Target, bacterial UDP-N-acetylglucosamine 2-epimerase (non-hydrolyzing): MKSGQTLSEITSKSITQLEQVIQLEKPDMVLVHGDTMTTFAGGLAAFYNQVPIGHVEAGLRSYDKYSPFPEEVNRQLVGVLADLHLHLLKMLHRIC

Starting nanobody, numbered sequentially along the chain: QVQLQESGGGLVQAGGSLRLSCAASGSDFFIFFHGWYRQAPGKQRELVAAIYSNGPPNYANSVKGRFTISRDNAANTVYLQMNSLKPEDTAVYYCNVWYLLFILLLFGYWGQGTQVTVSS

Folding the sequences together gives this model.
Amino acid sequence: MKSGQTLSEITSKSITQLEQVIQLEKPDMVLVHGDTMTTFAGGLAAFYNQVPIGHVEAGLRSYDKYSPFPEEVNRQLVGVLADLHLHLLKMLHRIC
Amino acid sequence: QVQLQESGGGLVQAGGSLRLSCAASGSDFFIFFHGWYRQAPGKQRELVAAIYSNGPPNYANSVKGRFTISRDNAANTVYLQMNSLKPEDTAVYYCNVWYLLFILLLFGYWGQGTQVTVSS
Repeated sequence: MKSGQTLSEITSKSITQLEQVIQLEKPDMVLVHGDTMTTFAGGLAAFYNQVPIGHVEAGLRSYDKYSPFPEEVNRQLVGVLADLHLHLLKMLHRIC
Repeated sequence: QVQLQESGGGLVQAGGSLRLSCAASGSDFFIFFHGWYRQAPGKQRELVAAIYSNGPPNYANSVKGRFTISRDNAANTVYLQMNSLKPEDTAVYYCNVWYLLFILLLFGYWGQGTQVTVSS
């Protein structure tokens, strides 16, 4: 991570870059795992391109938006975007 | 762009055999999952057999002992050997592949499907 790089800069670049990859690779579905900025950025980029989203192993909810920061809010945002929320093996069974 | 080439379906009498194949091309990313799903008319699509990374094959209970999934990693091709076929196996069979792009980001693709019809 570069010194001085903000969460906003990381997030905006990640969304744009992941959208370009999604548009090139044209997946039928995207799975995103966890609660990182890449998790959220991948989910949002997939949503903007109307690609179905599965959210795998999001982690426990704290219900405190600043703890852990920013992971709790990332979980909430991805939770709204995703069509399915399951463990990976159950997800692969379900998405059929 | 990823392409899945499916083949091997058709009409067969009960007790017979078919071998399905699915060749994946168009991506340099690691193939994390190869699977076969099937969907009979009016039914939900169900997982039949899968290979997860380099782990052992997994099978639906309804096909254990009759179907065998295998993979040729050099050709990015997966096979489903279907023996002792029953009318209940009649369905469209779909190849499914998941590529790992980054840790925790997977792109999935479905084939167009191949019809398997088992007559009594």

All structures and binding effects here are computed estimates that only experiments could confirm.

## Step 1: F102L/L104I

If I had to sum up the prediction for F102L/L104I, it'd be "much worse." In the nanobody's CDR3, F102 had rested against target L18, while L104 lay against target H33 and shared a backbone hydrogen bond with it. The variant couldn't be placed reliably, so neither change could be singled out.

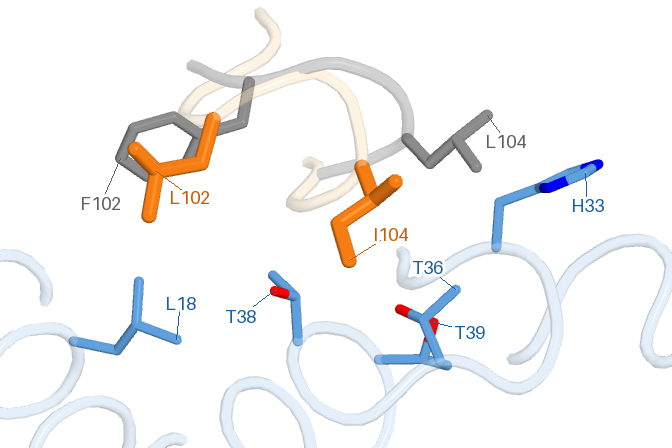
F102L/L104I overlaid on the earlier pose near target L18, H33 and T36, with old side chains gray, new ones orange and target residues blue. These views use one predicted model apiece and draw its polar contacts as dashes; the text counts only contacts that most of the models share.

## Step 2: L106H/F107L

With L106H/F107L, predicted affinity dropped sharply. Binder L106 had paired backbones with target strand residue L31, and F107 had covered target V21, I22, E25, P27 and V30. No dependable binding mode emerged, leaving the cause open.

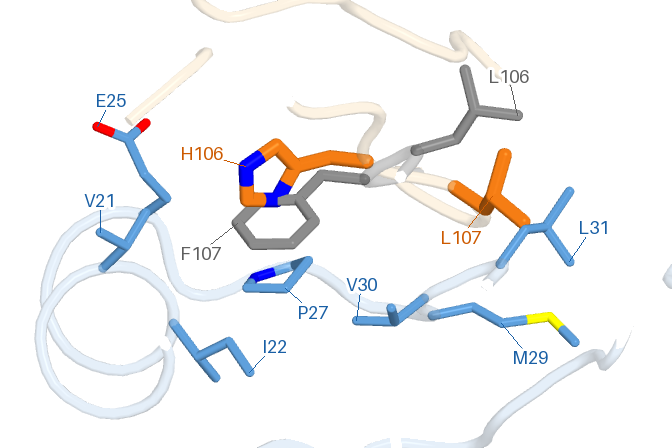
L106H/F107L overlaid on the earlier pose near target V21, P27, V30 and L31.

## Step 3: F32I/P56R/L104E

Adding F32I/P56R/L104E made predicted binding tighter, and this became the running best. Binder E104 kept the backbone bond to target H33, hydrogen-bonded to target T36 and leaned on T36 and T38. A carboxylate can accept a bond from threonine's hydroxyl, which leucine cannot, so it plausibly contributed. In CDR1, I32 gave up target L88 while unchanged F29 reached target E25. CDR2 position 56 made no lasting contact either way.

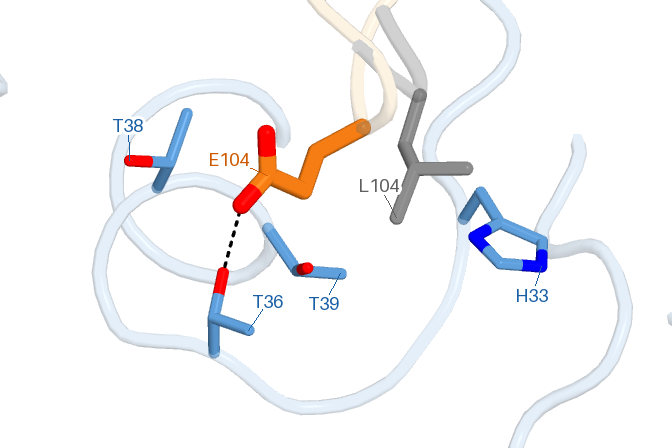
L104E beside target H33, T36 and T38.

## Step 4: I103F/F107Y

Carrying I103F/F107Y, the binder formed a far weaker modelled interaction than the running best. Its position 103 only grazed target H33 before and after. Y107 lost target I22 but kept the other neighbors. Its hydroxyl may have suited that largely greasy patch poorly, though F103 could also have been responsible.

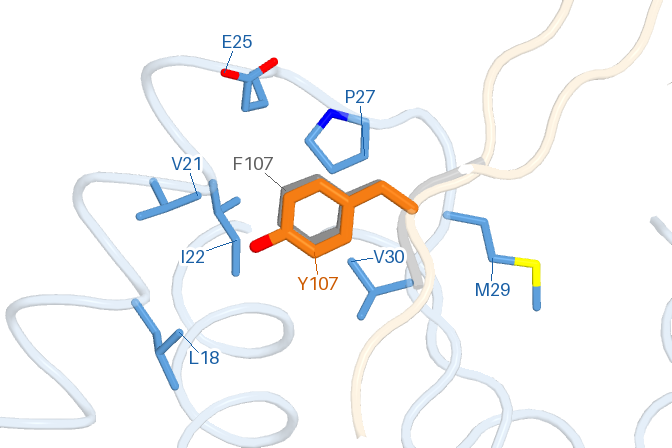
F107Y among target V21, I22, E25, P27 and V30.

## Step 5: W98I/L101V

Honestly, W98I/L101V looked like a wash in the prediction. In CDR3, W98 had spanned target M29, V30, L31, L92 and I95, whereas I98 reached only L31. V101 lost a faint touch on target V21. Binder W110 picked up target M29 while losing I95, perhaps compensating in part.

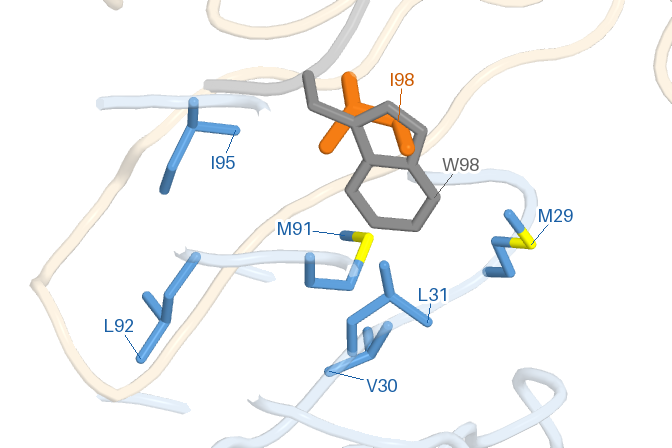
W98I facing target M29, V30, L31, L92 and I95.

## Step 6: W98I/F102T

W98I/F102T was computed to be binding-neutral. Binder I98 again held only target L31, and T102 let go of target L18. Apparently neither large ring was essential in this background.

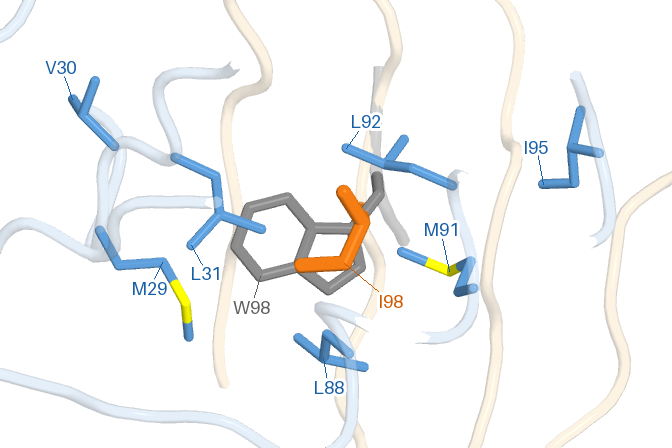
W98I near target M29, L31 and L92.

## Step 7: S27H/G108K/Y109W

My verdict on the S27H/G108K/Y109W prediction was "far worse." Binder S27 had only brushed target E25, but G108 had made backbone bonds to target D28 and M29, and Y109 had lain across target E25, K26 and P27. No trustworthy pose remained. I'd suspect lysine crowded the backbone pairing, but that wasn't tested alone.

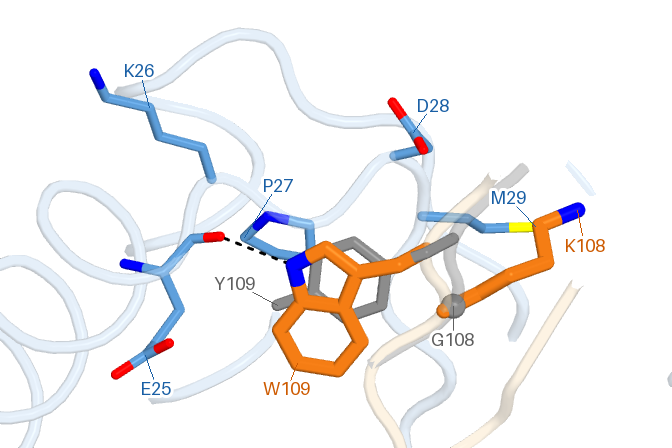
G108K/Y109W beside target E25 through M29.

## Step 8: L105I/F107L

With L105I/F107L, expected affinity increased, and both changes were carried forward. Binder L105 had skimmed several target residues, whereas I105 settled against L18 and T38. Isoleucine favors extended backbones, which may have suited this strand-like stretch. Binder L107 retained only target E25 and P27, while L101 closed in on target V21. F107L was evidently tolerable here, casting suspicion on L106H in step 2.

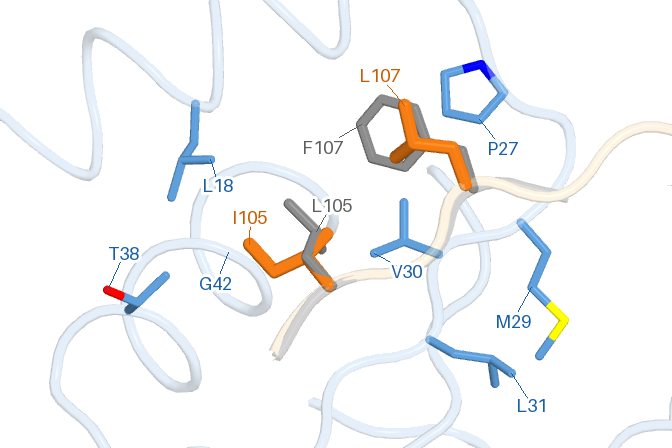
L105I/F107L near target L18, P27 and T38.

## Step 9: L101Q/F102L/Y109F

Adding L101Q/F102L/Y109F made no real difference to predicted binding. Binder Q101 still met target V21, while L102 loosened its hold on target L18 and T38. Lacking a hydroxyl, F109 lost the bond to target E25's backbone, and it also left K26, but stayed against E25 and P27.

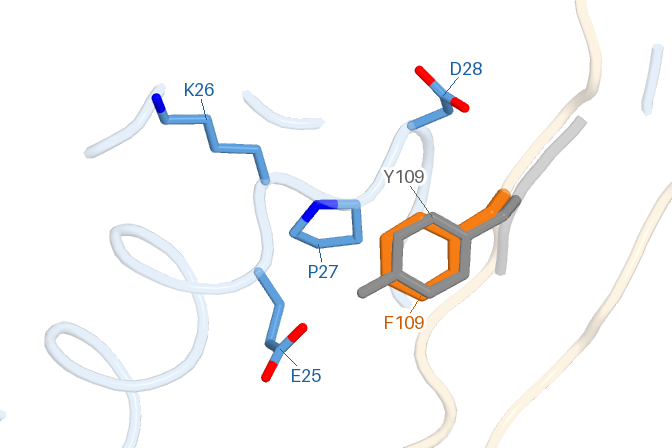
Y109F beside target E25, K26 and P27.

## Step 10: G26R/Y109F

Carrying G26R/Y109F, the binder roughly matched the running best in modelled binding. In CDR1, R26 turned a glancing contact with target E25 into a salt bridge, while F109 again lost its hydrogen bond. These may have canceled, or both may have mattered little, as is common for exposed polar contacts.

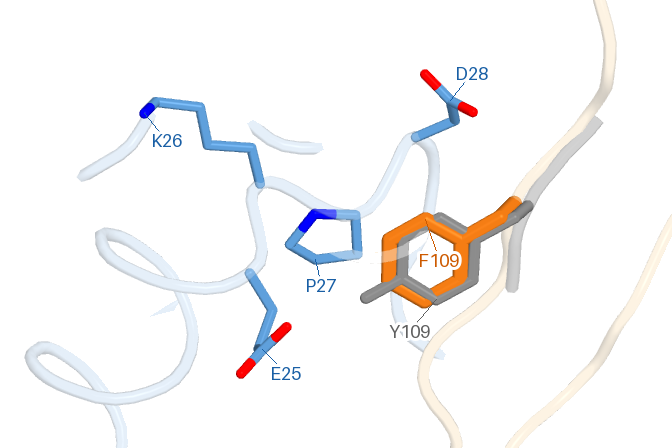
Y109F next to target E25 through D28.

## Step 11: S27Y/F29V/F33L

Honestly, S27Y/F29V/F33L looked like a move backward for predicted binding. In CDR1, Y27 gained a hydrogen bond to target E25, but V29 no longer reached that residue, and L33 kept F33's contact with target L92. Binder I105 also slipped off target L18. Shrinking two aromatics may have cost more than the new bond returned.

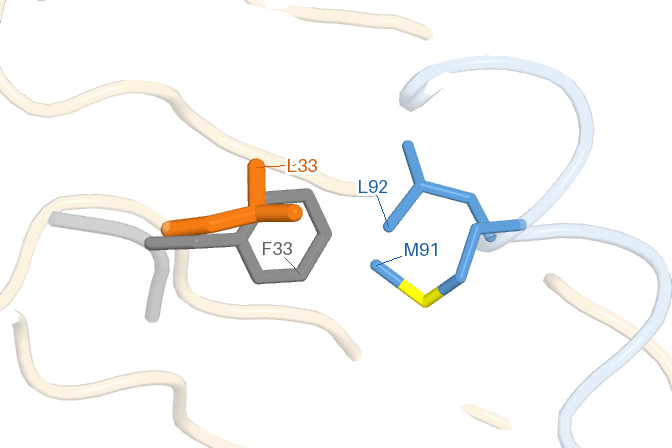
F33L near target M91 and L92.

## Step 12: W98I/Y99P

W98I/Y99P was a large predicted loss for binding. Binder I98 again kept only target L31, and position 99 had no stable target contact before or after. Since W98I had been tolerated in an earlier background, proline was the likelier culprit. It may have distorted CDR3, where E104 loosened against target T36 and I105 left target L18.

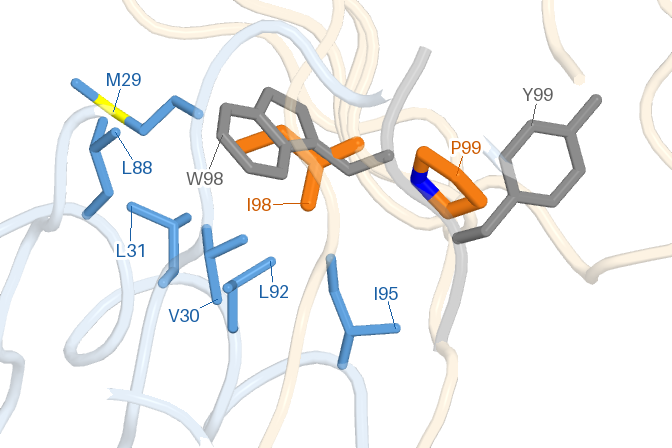
W98I/Y99P near target L31, L92 and I95.

## Step 13: L106E/L107N

Summed up briefly, L106E/L107N was predicted to be much worse. Binder L106 had sat on target L31, and L107 on target E25 and P27. Replacing two adjacent leucines with polar residues may have removed too much hydrophobic surface, but without a credible pose their effects couldn't be separated.

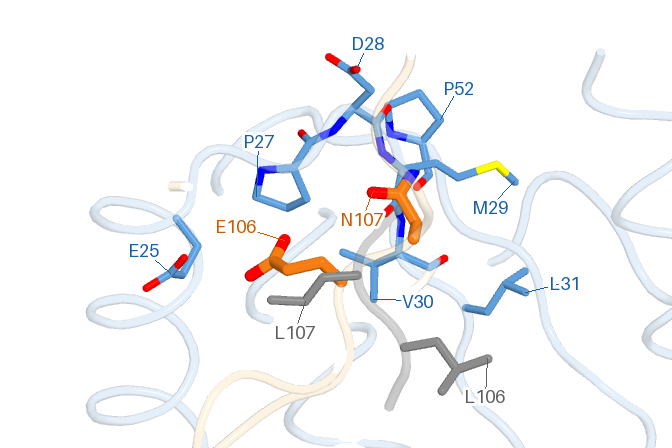
L106E/L107N overlaid on the earlier pose near target E25, P27 and L31.

## Step 14: W98R/E104W

With W98R/E104W, computed affinity fell steeply, and the complex couldn't be modelled convincingly. Binder R98 put a charge where tryptophan had met target M29, L31, L92 and I95. W104 replaced target T36's hydrogen-bond partner with a bulky ring. Either could have done the damage.

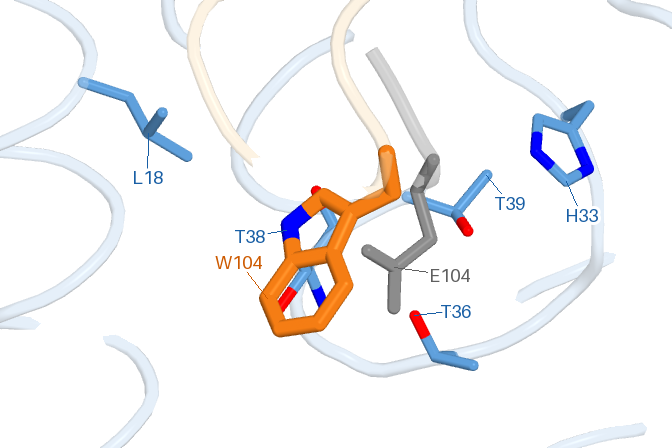
E104W overlaid on the earlier pose near target H33, T36 and T38.

## Step 15: I103P/L106E

Adding I103P/L106E tightened predicted binding, making this the running best. Binder E106 preserved leucine's backbone bond and packing with target L31, then added a hydrogen bond to target H33 and a salt bridge to target R94. Glutamate seemed to fit because its nonpolar stem could lie on L31 while its charge reached polar partners. Binder F33 also met target R94. P103, like isoleucine, just grazed target H33. This result pointed toward L107N as the problem in step 13.

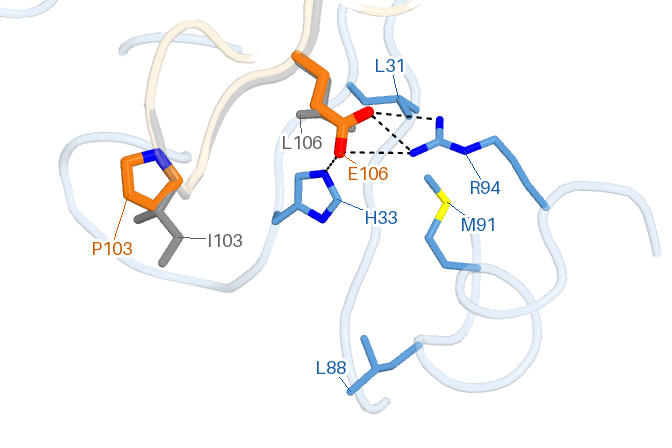
I103P/L106E near target L31, H33 and R94.

## Step 16: N54S/E106L

Carrying N54S/E106L, the binder had a weaker modelled interaction than the running best. Its L106 kept target L31 but lost H33 and R94, and renewed binder contacts with target L92 and I95 didn't make up for it. CDR2 position 54 made no consistent contact either way, so this was the clearest support for glutamate at 106.

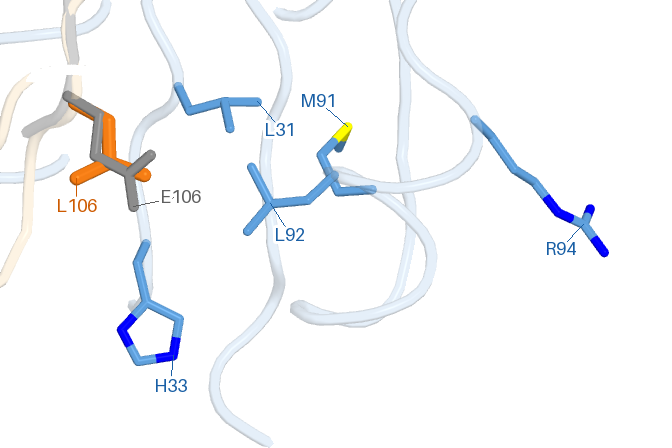
E106L beside target L31, H33 and R94.

## Step 17: G26R/L101N/E106M

Honestly, G26R/L101N/E106M looked like a setback in the prediction. Binder R26 again formed a salt bridge with target E25, while N101 mostly withdrew from target V21. M106 packed against target L31 and L88 but lost the polar links to H33 and R94, probably a key cost given step 16.

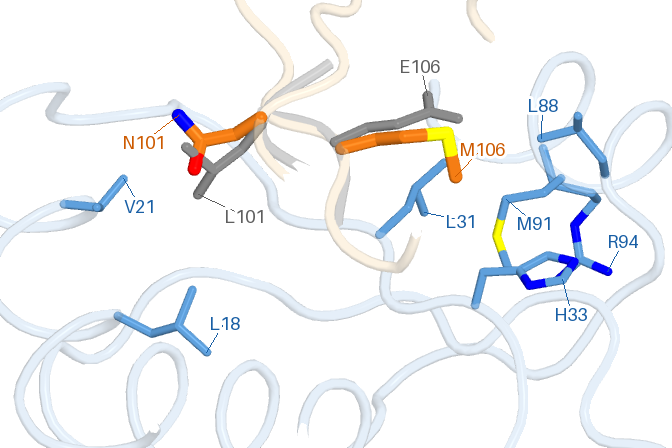
L101N/E106M near target V21, L31, H33, L88 and R94.

## What the predictions favor

The overall best came from step 15. It carried F32I/P56R/I103P/L104E/L105I/L106E/F107L and was predicted to bind far better than the start, with a confidently modelled interface.

Final sequence: QVQLQESGGGLVQAGGSLRLSCAASGSDFFIIFHGWYRQAPGKQRELVAAIYSNGRPNYANSVKGRFTISRDNAANTVYLQMNSLKPEDTAVYYCNVWYLLFPEIELGYWGQGTQVTVSS

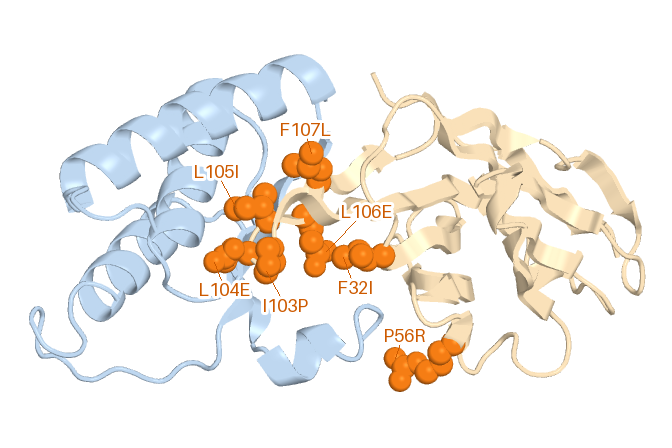
The final complex, with the target pale blue, the binder pale orange and side chains that differ from the start as orange spheres.

The predictions favor a CDR3 that runs along the target's D28 to H33 strand, with backbone bonds from binder positions 104, 106 and 108, extended by framework W110. They favor glutamate at binder 104 for target T36 and at 106 for target H33 and R94. Alongside these, they prefer hydrophobic side chains: isoleucine at 105 against target V32 and T38, and leucine at 107 against target E25 and P27.

Binder G108 is best kept, with tyrosine or phenylalanine at 109 and probably the CDR1 phenylalanines at 29 and 33. Binder positions 98, 101 and 102 tolerated some substitutions, and extra bonds to target E25 brought no evident net gain. Going by the combinations tested, I'd avoid polar groups at binder 107, histidine or purely hydrophobic residues at 106, arginine at 98, proline at 99, and added bulk at 104 or 108.